Designing a minibinder against a MerR family regulator

The binder covers a mostly helical surface on its target, a DNA-binding transcriptional regulator of the MerR family. The site combines a hydrophobic patch, a short serine-proline-serine loop and a polar flank bearing histidine, glutamate and arginine.

Target sequence: MRIGELARRSGVSVRSLRYYEEQRLLTSERSPRGQRHYREHDVERVLFLQRLYSAGLSSRTILELLPCVDSPSLANAQAALERMEQEREKLSAHIAELLRTRESLDEAMAAARRHMLEEAQAPTAACA

Starting binder, 82 residues: MSEKEREKKGGRVVREALEYLRRLRETDDEEEKRRVERKLRRLVRKNLKDEEEIVVVLFGMAMLAGEEYAEKLRKVIEEVLQ

Modelled complex:
Amino acid sequence: MRIGELARRSGVSVRSLRYYEEQRLLTSERSPRGQRHYREHDVERVLFLQRLYSAGLSSRTILELLPCVDSPSLANAQAALERMEQEREKLSAHIAELLRTRESLDEAMAAARRHMLEEAQAPTAACA
Amino acid sequence: MSEKEREKKGGRVVREALEYLRRLRETDDEEEKRRVERKLRRLVRKNLKDEEEIVVVLFGMAMLAGEEYAEKLRKVIEEVLQ
């Protein structure tokens, strides 16, 4: 199939597919006429890449994971697991940071609300 | 067989098994299903000789196509080994 059909079947833009090729995540073949040609398994490759990008992985990290699919071995499976665990740890650290930020905002909001309540309860005659 | 040849074989098995499993899901023709099932069992019998090969292929399938397809492949492997 040509790049346009691959894009339609995988749900990504042609620009994204060209980027995947630039990053060496996707490989095309040449037809007898010299046109870029893709196979059925390239649809699966693109869907796989989309899932990994959606998980926040970089192209470099995804390249490190590819051997466990393309050239399965205990070493490649272990390397993929170790890298994914490292990425999971980074995500957990960012979640903790976001939670602390939300706590700080909650504290600021609570302080602001107390100030508004104190002004509403001030002895000043607000009836006018 | 060299380690690199085993790795290339494993990658081919992942891709071919996924293709067969996709066809099984997409077809309503019982004769086609039987034919594809036979091809898939043959692929497994010929290429997955020991536990290490099975584990790494199942890992690759789970990464490529997700747990559902890896579980389908695991069931086929269990049938072939019994």

At the start, the binder's first helix lies against the target's His41, Glu44, Ser71 and Ser73. Its third helix covers nonpolar target residues including Phe48, Cys68, Pro72, Leu74 and Met84. All structures and binding changes described here are computed, and none has been checked by experiment. Each step edits the running best and is compared with it.

1. What does Gly10→Asn do in the first helix? Predicted binding is improved, and this variant becomes the running best. Glycine only grazes the target's Pro72, whereas asparagine rests against it and hydrogen-bonds to its backbone. A short amide side chain seems well suited to anchoring this loop.

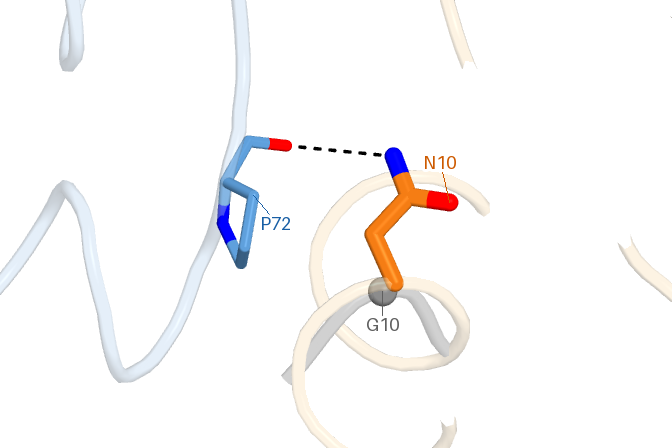
Gly10→Asn beside the target's Pro72, with the old side chain in gray, the new one in orange and the target in blue. Dashes in these pictures mark polar contacts in a single prediction; the description keeps to bonds found in a majority of the models.

2. How do Glu7→Ile and Arg15→Glu fare together? Predicted binding is much weaker. In the running best, these first-helix residues meet the target's Ser71 and Ser73 and its His41, respectively; the variant cannot be placed reliably. Either a nonpolar group beside the serines or the charge reversal could be responsible.

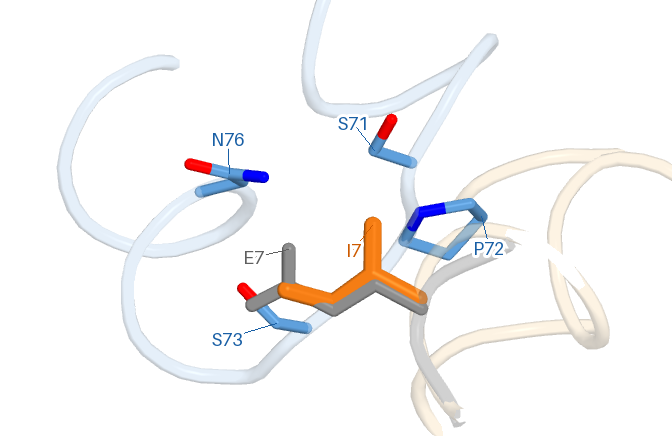
Glu7→Ile overlaid on the earlier pose, near the target's Ser71, Pro72, Ser73 and Asn76.

3. What happens with Arg22→Gln, farther along that helix? Predicted binding is reduced. Arginine lies against the target's Glu44 and forms a salt bridge, while glutamine offers only a hydrogen bond. The acidic partner appears to favor a positive charge.

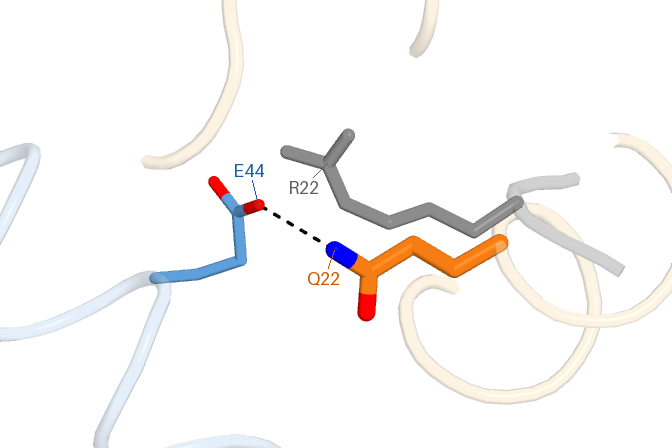
Arg22→Gln and the target's Glu44.

4. What about Met63→Gln in the third helix? The modelled interface deteriorates sharply. Methionine nestles among the target's Phe48, Cys68 and Met84, with a backbone hydrogen bond to its Arg51. With glutamine, no dependable binding arrangement emerges, probably because a polar amide is costly to bury there.

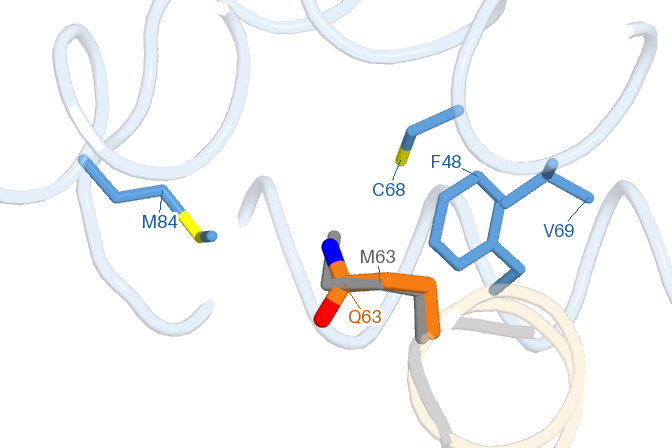
Met63→Gln superimposed on the earlier pose, among the target's Phe48, Cys68, Val69 and Met84.

5. How does Val55→Ile affect the design? Predicted binding is essentially unchanged, so valine stays. Neither side chain makes a lasting target contact from this third-helix position at this stage, which may be why the extra carbon matters little.

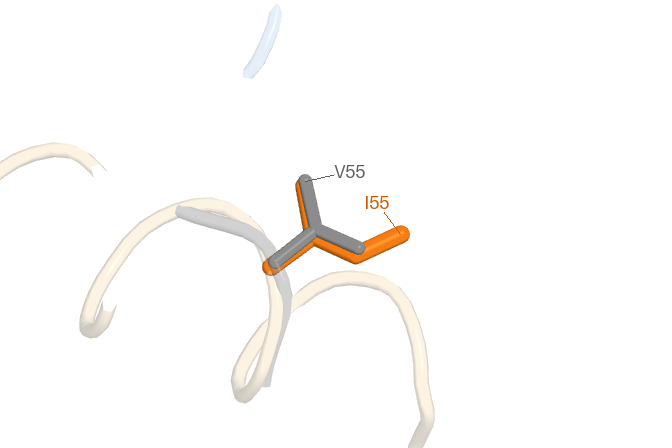
Val55→Ile, with no target residue close enough to show.

6. What follows from Val14→Thr in the first helix? Predicted binding is greatly reduced. Both residues merely brush the target's Pro72, but the binder's Asn10 loses its hydrogen bond to that proline's backbone. Exchanging a methyl for a hydroxyl may disturb the packing that aligns the helix with the loop.

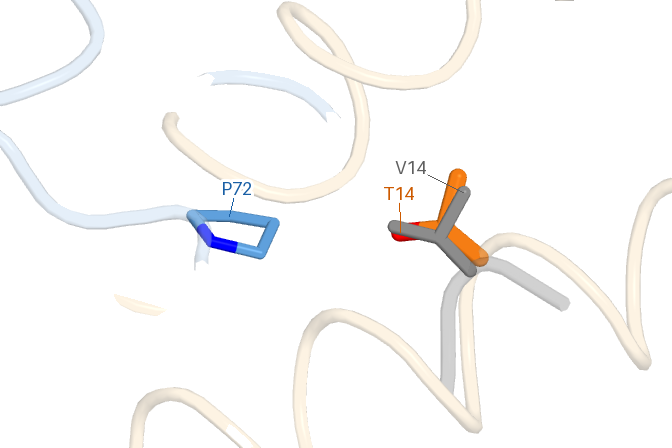
Val14→Thr next to the target's Pro72.

7. Where does Glu52→Leu lead? Predicted binding is far weaker. The third-helix glutamate rests on the target's Leu74, yet the more hydrophobic variant has no convincing placement. The contacts alone do not explain this.

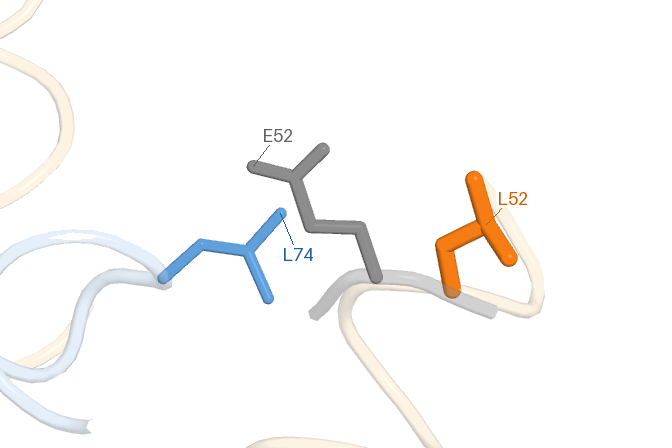
Glu52→Leu laid over the earlier pose, beside the target's Leu74.

8. What comes of pairing Val56→Glu with Gly60→Leu? The modelled interface deteriorates severely. On the third helix, valine sits against the target's Pro72, Ser73 and Leu74, and glycine skims its Cys68 and Val69. The variant's position on the target is uncertain. A buried charge, crowding by leucine or both could be the cause.

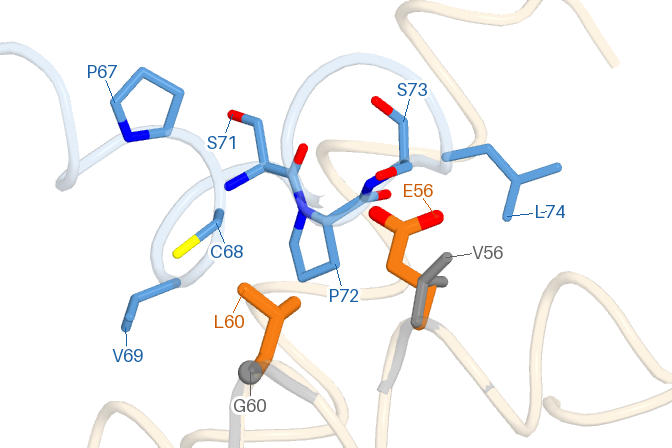
Val56→Glu and Gly60→Leu overlaid on the earlier pose, with target residues including Cys68, Val69, Pro72 and Leu74.

9. And Gly11→Asn together with Met63→Ile? Predicted binding is much reduced. The first-helix glycine lightly touches the target's Val69, Asp70 and Pro72, while methionine occupies the hydrophobic patch; the variant yields no trustworthy complex. Asparagine may lack room, or branched isoleucine may fit poorly, but the effects cannot be separated.

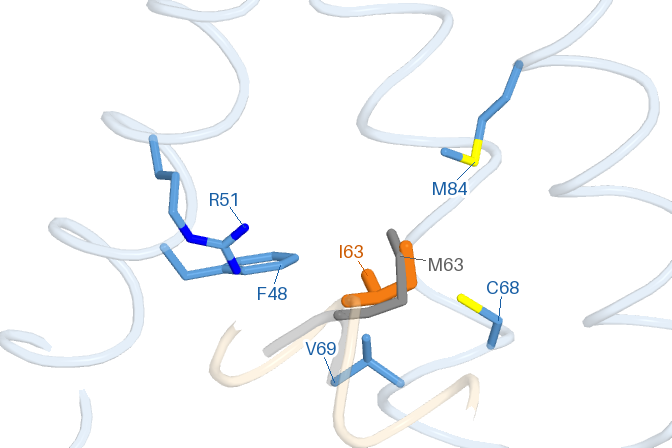
Met63→Ile with the target's Phe48, Arg51, Cys68, Val69 and Met84.

10. What is the effect of Glu7→Leu with Asn10→Met? Predicted binding becomes far weaker. The original pair holds the first helix against the target's Ser71, Pro72 and Ser73, and the variant does not dock reliably. Methionine cannot donate asparagine's side-chain hydrogen bond, a plausible cost, though leucine may also contribute.

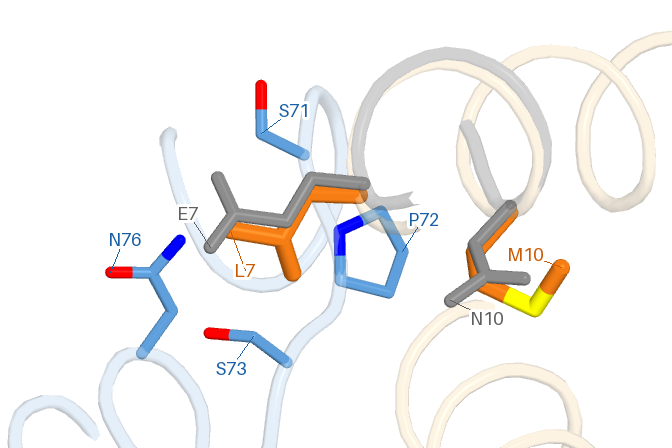
Glu7→Leu and Asn10→Met placed on the earlier pose, by the target's Ser71, Pro72, Ser73 and Asn76.

11. How does the design respond to Ala65→Asn in the third helix? The modelled interface deteriorates markedly. Alanine scarcely reaches the target's Arg51, whereas asparagine hydrogen-bonds to its Glu44. These contacts leave the loss unexplained, and show that a new hydrogen bond need not bring a gain.

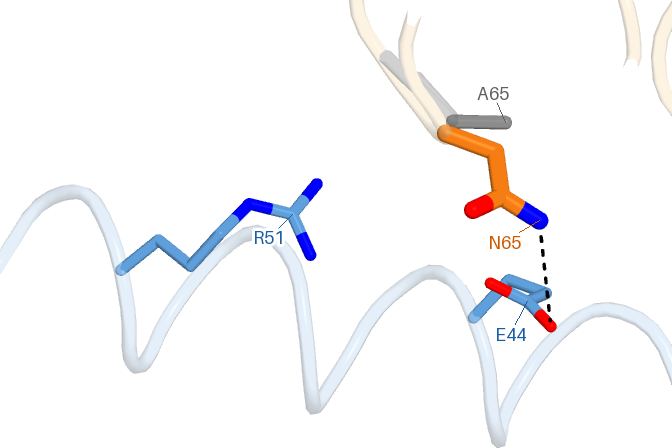
Ala65→Asn with the target's Glu44 and Arg51.

12. What do Val56→Ala and Gln82→Gly do together? Predicted binding is stronger, and both edits join Asn10 in the running best. Alanine keeps valine's contacts with the target's Pro72 and Ser73 but gives up its Leu74. The binder's terminal residue 82 has no persistent target contact in either form. A smaller residue at 56 may let the helix settle more comfortably, although neither edit is tested alone.

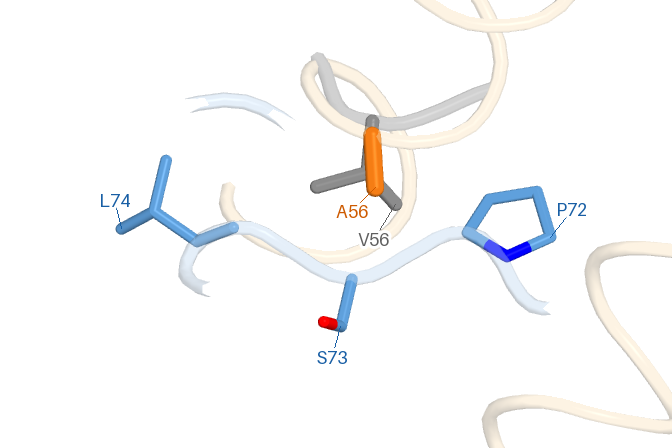
Val56→Ala beside the target's Pro72, Ser73 and Leu74.

13. What does Glu7→Gln bring? Predicted binding is about the same, and glutamate is retained. Glutamine keeps the contacts with the target's Ser71 and Ser73 and adds a hydrogen bond to the latter. The negative charge therefore seems dispensable here.

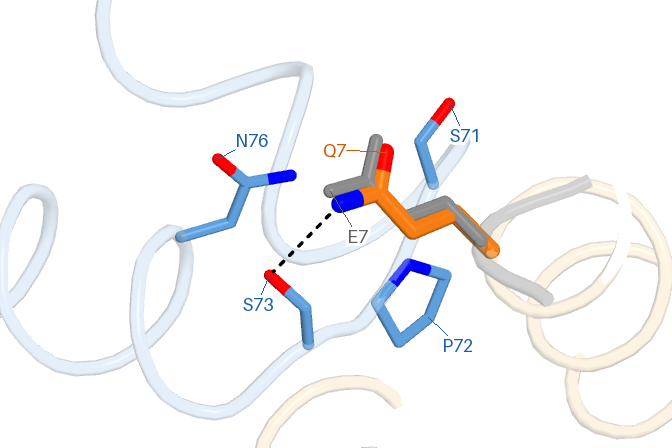
Glu7→Gln near the target's Ser71, Pro72, Ser73 and Asn76.

14. How does Phe59→Trp play out in the third helix? Predicted binding is sharply reduced. Phenylalanine fits against the target's Cys68, Ala77, Ala80 and Leu81, while tryptophan keeps only Ala77 and Leu81. The larger ring probably cannot seat itself in the same hollow.

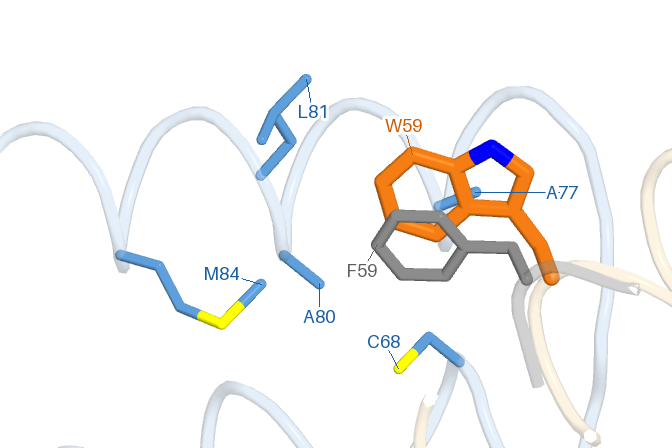
Phe59→Trp among the target's Cys68, Ala77, Ala80, Leu81 and Met84.

15. What results from Lys39→Arg in the second helix? Predicted binding is effectively unchanged, and the edit is not kept. The positive charge is preserved, and neither residue consistently engages the target.

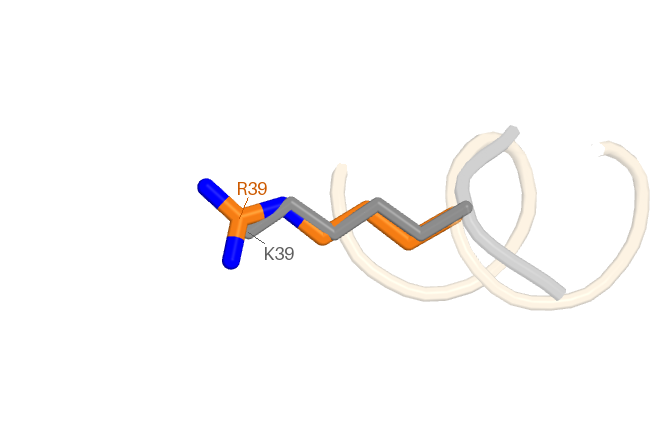
Lys39→Arg, with no target residue near enough to draw.

16. What about Gly60→Ala? The modelled interface holds roughly level, so glycine remains. Glycine's faint contact with the target's Cys68 and Val69 gives way to firmer packing against its Val69 and Pro72. There appears to be room for a methyl group, but little reward for it.

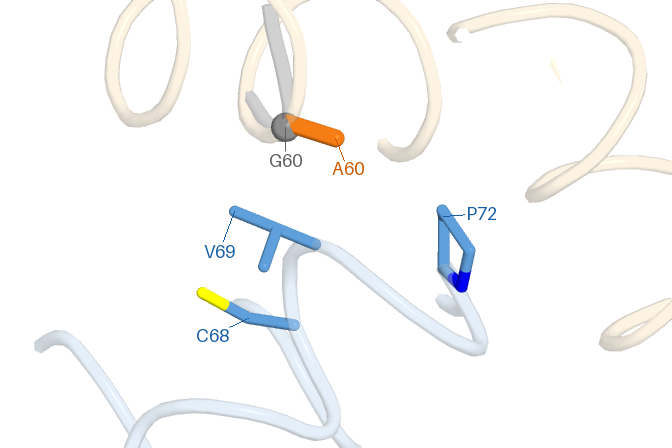
Gly60→Ala with the target's Cys68, Val69 and Pro72.

17. Where does Ala56→Gly leave the design? Predicted binding is about unchanged, and the running best keeps alanine. Packing against the target's Pro72 and Ser73 becomes glancing contact with those residues and its Cys68 and Leu74. This position seems to need little bulk.

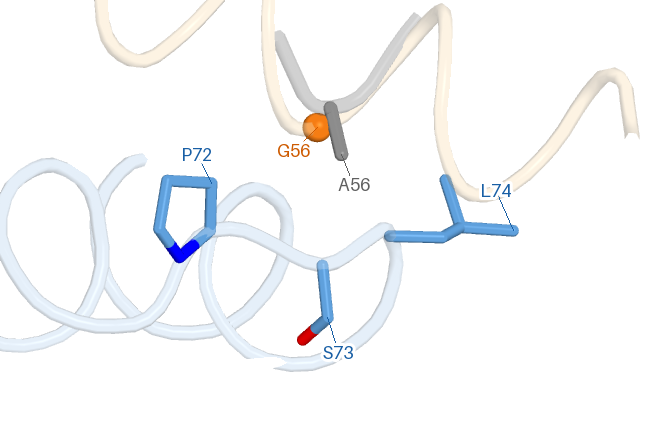
Ala56→Gly by the target's Pro72, Ser73 and Leu74.

18. What does Tyr69→Ala do in the binder's fourth helix? Predicted binding stays much the same, and tyrosine is kept. Neither residue makes sustained contact with the target. The binder's Arg22 loses its packing against the target's Glu44, apparently at little cost.

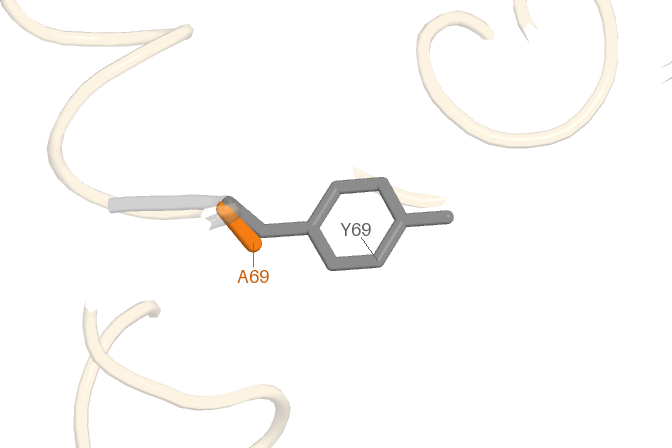
Tyr69→Ala, with no target residue within drawing range.

The overall best is the design from step 12, carrying Gly10→Asn, Val56→Ala and Gln82→Gly. Its predicted binding is much stronger than the starting design's, and its interface is modelled with confidence.

Final binder: MSEKEREKKNGRVVREALEYLRRLRETDDEEEKRRVERKLRRLVRKNLKDEEEIVAVLFGMAMLAGEEYAEKLRKVIEEVLG

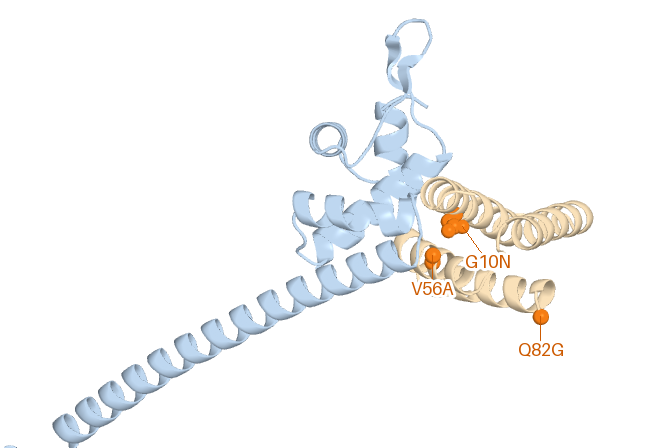
The final complex, with the target in pale blue, the binder in pale orange and side chains that differ from the start as orange spheres.

On the binder's first helix, the predictions favor polar partners for the target's loop: Asn10 to bond with the backbone of Pro72, and glutamate or glutamine at position 7 beside the serines. They also favor valine over threonine at 14, and a positive Arg22 opposite the target's Glu44. The binder's Arg15 and Leu18 complete this face, though neither is edited alone.

On the third helix, they favor nonpolar side chains of matching shape. The binder's Phe59 and Met63 cover the hydrophobic patch alongside Leu64, whose backbone also bonds to the target's Arg51. Alanine or glycine suits binder positions 56 and 60, while Glu52 and, in the final model, Val55 rest against the target's Leu74.

The predictions argue against glutamine at binder position 63, tryptophan at 59, leucine at 52 and asparagine at 65. Nonpolar residues at 7 and 10, negative charge at 15 or 56, added bulk at 11 or leucine at 60, and isoleucine at 63 are also suspect, but that evidence comes only from paired edits.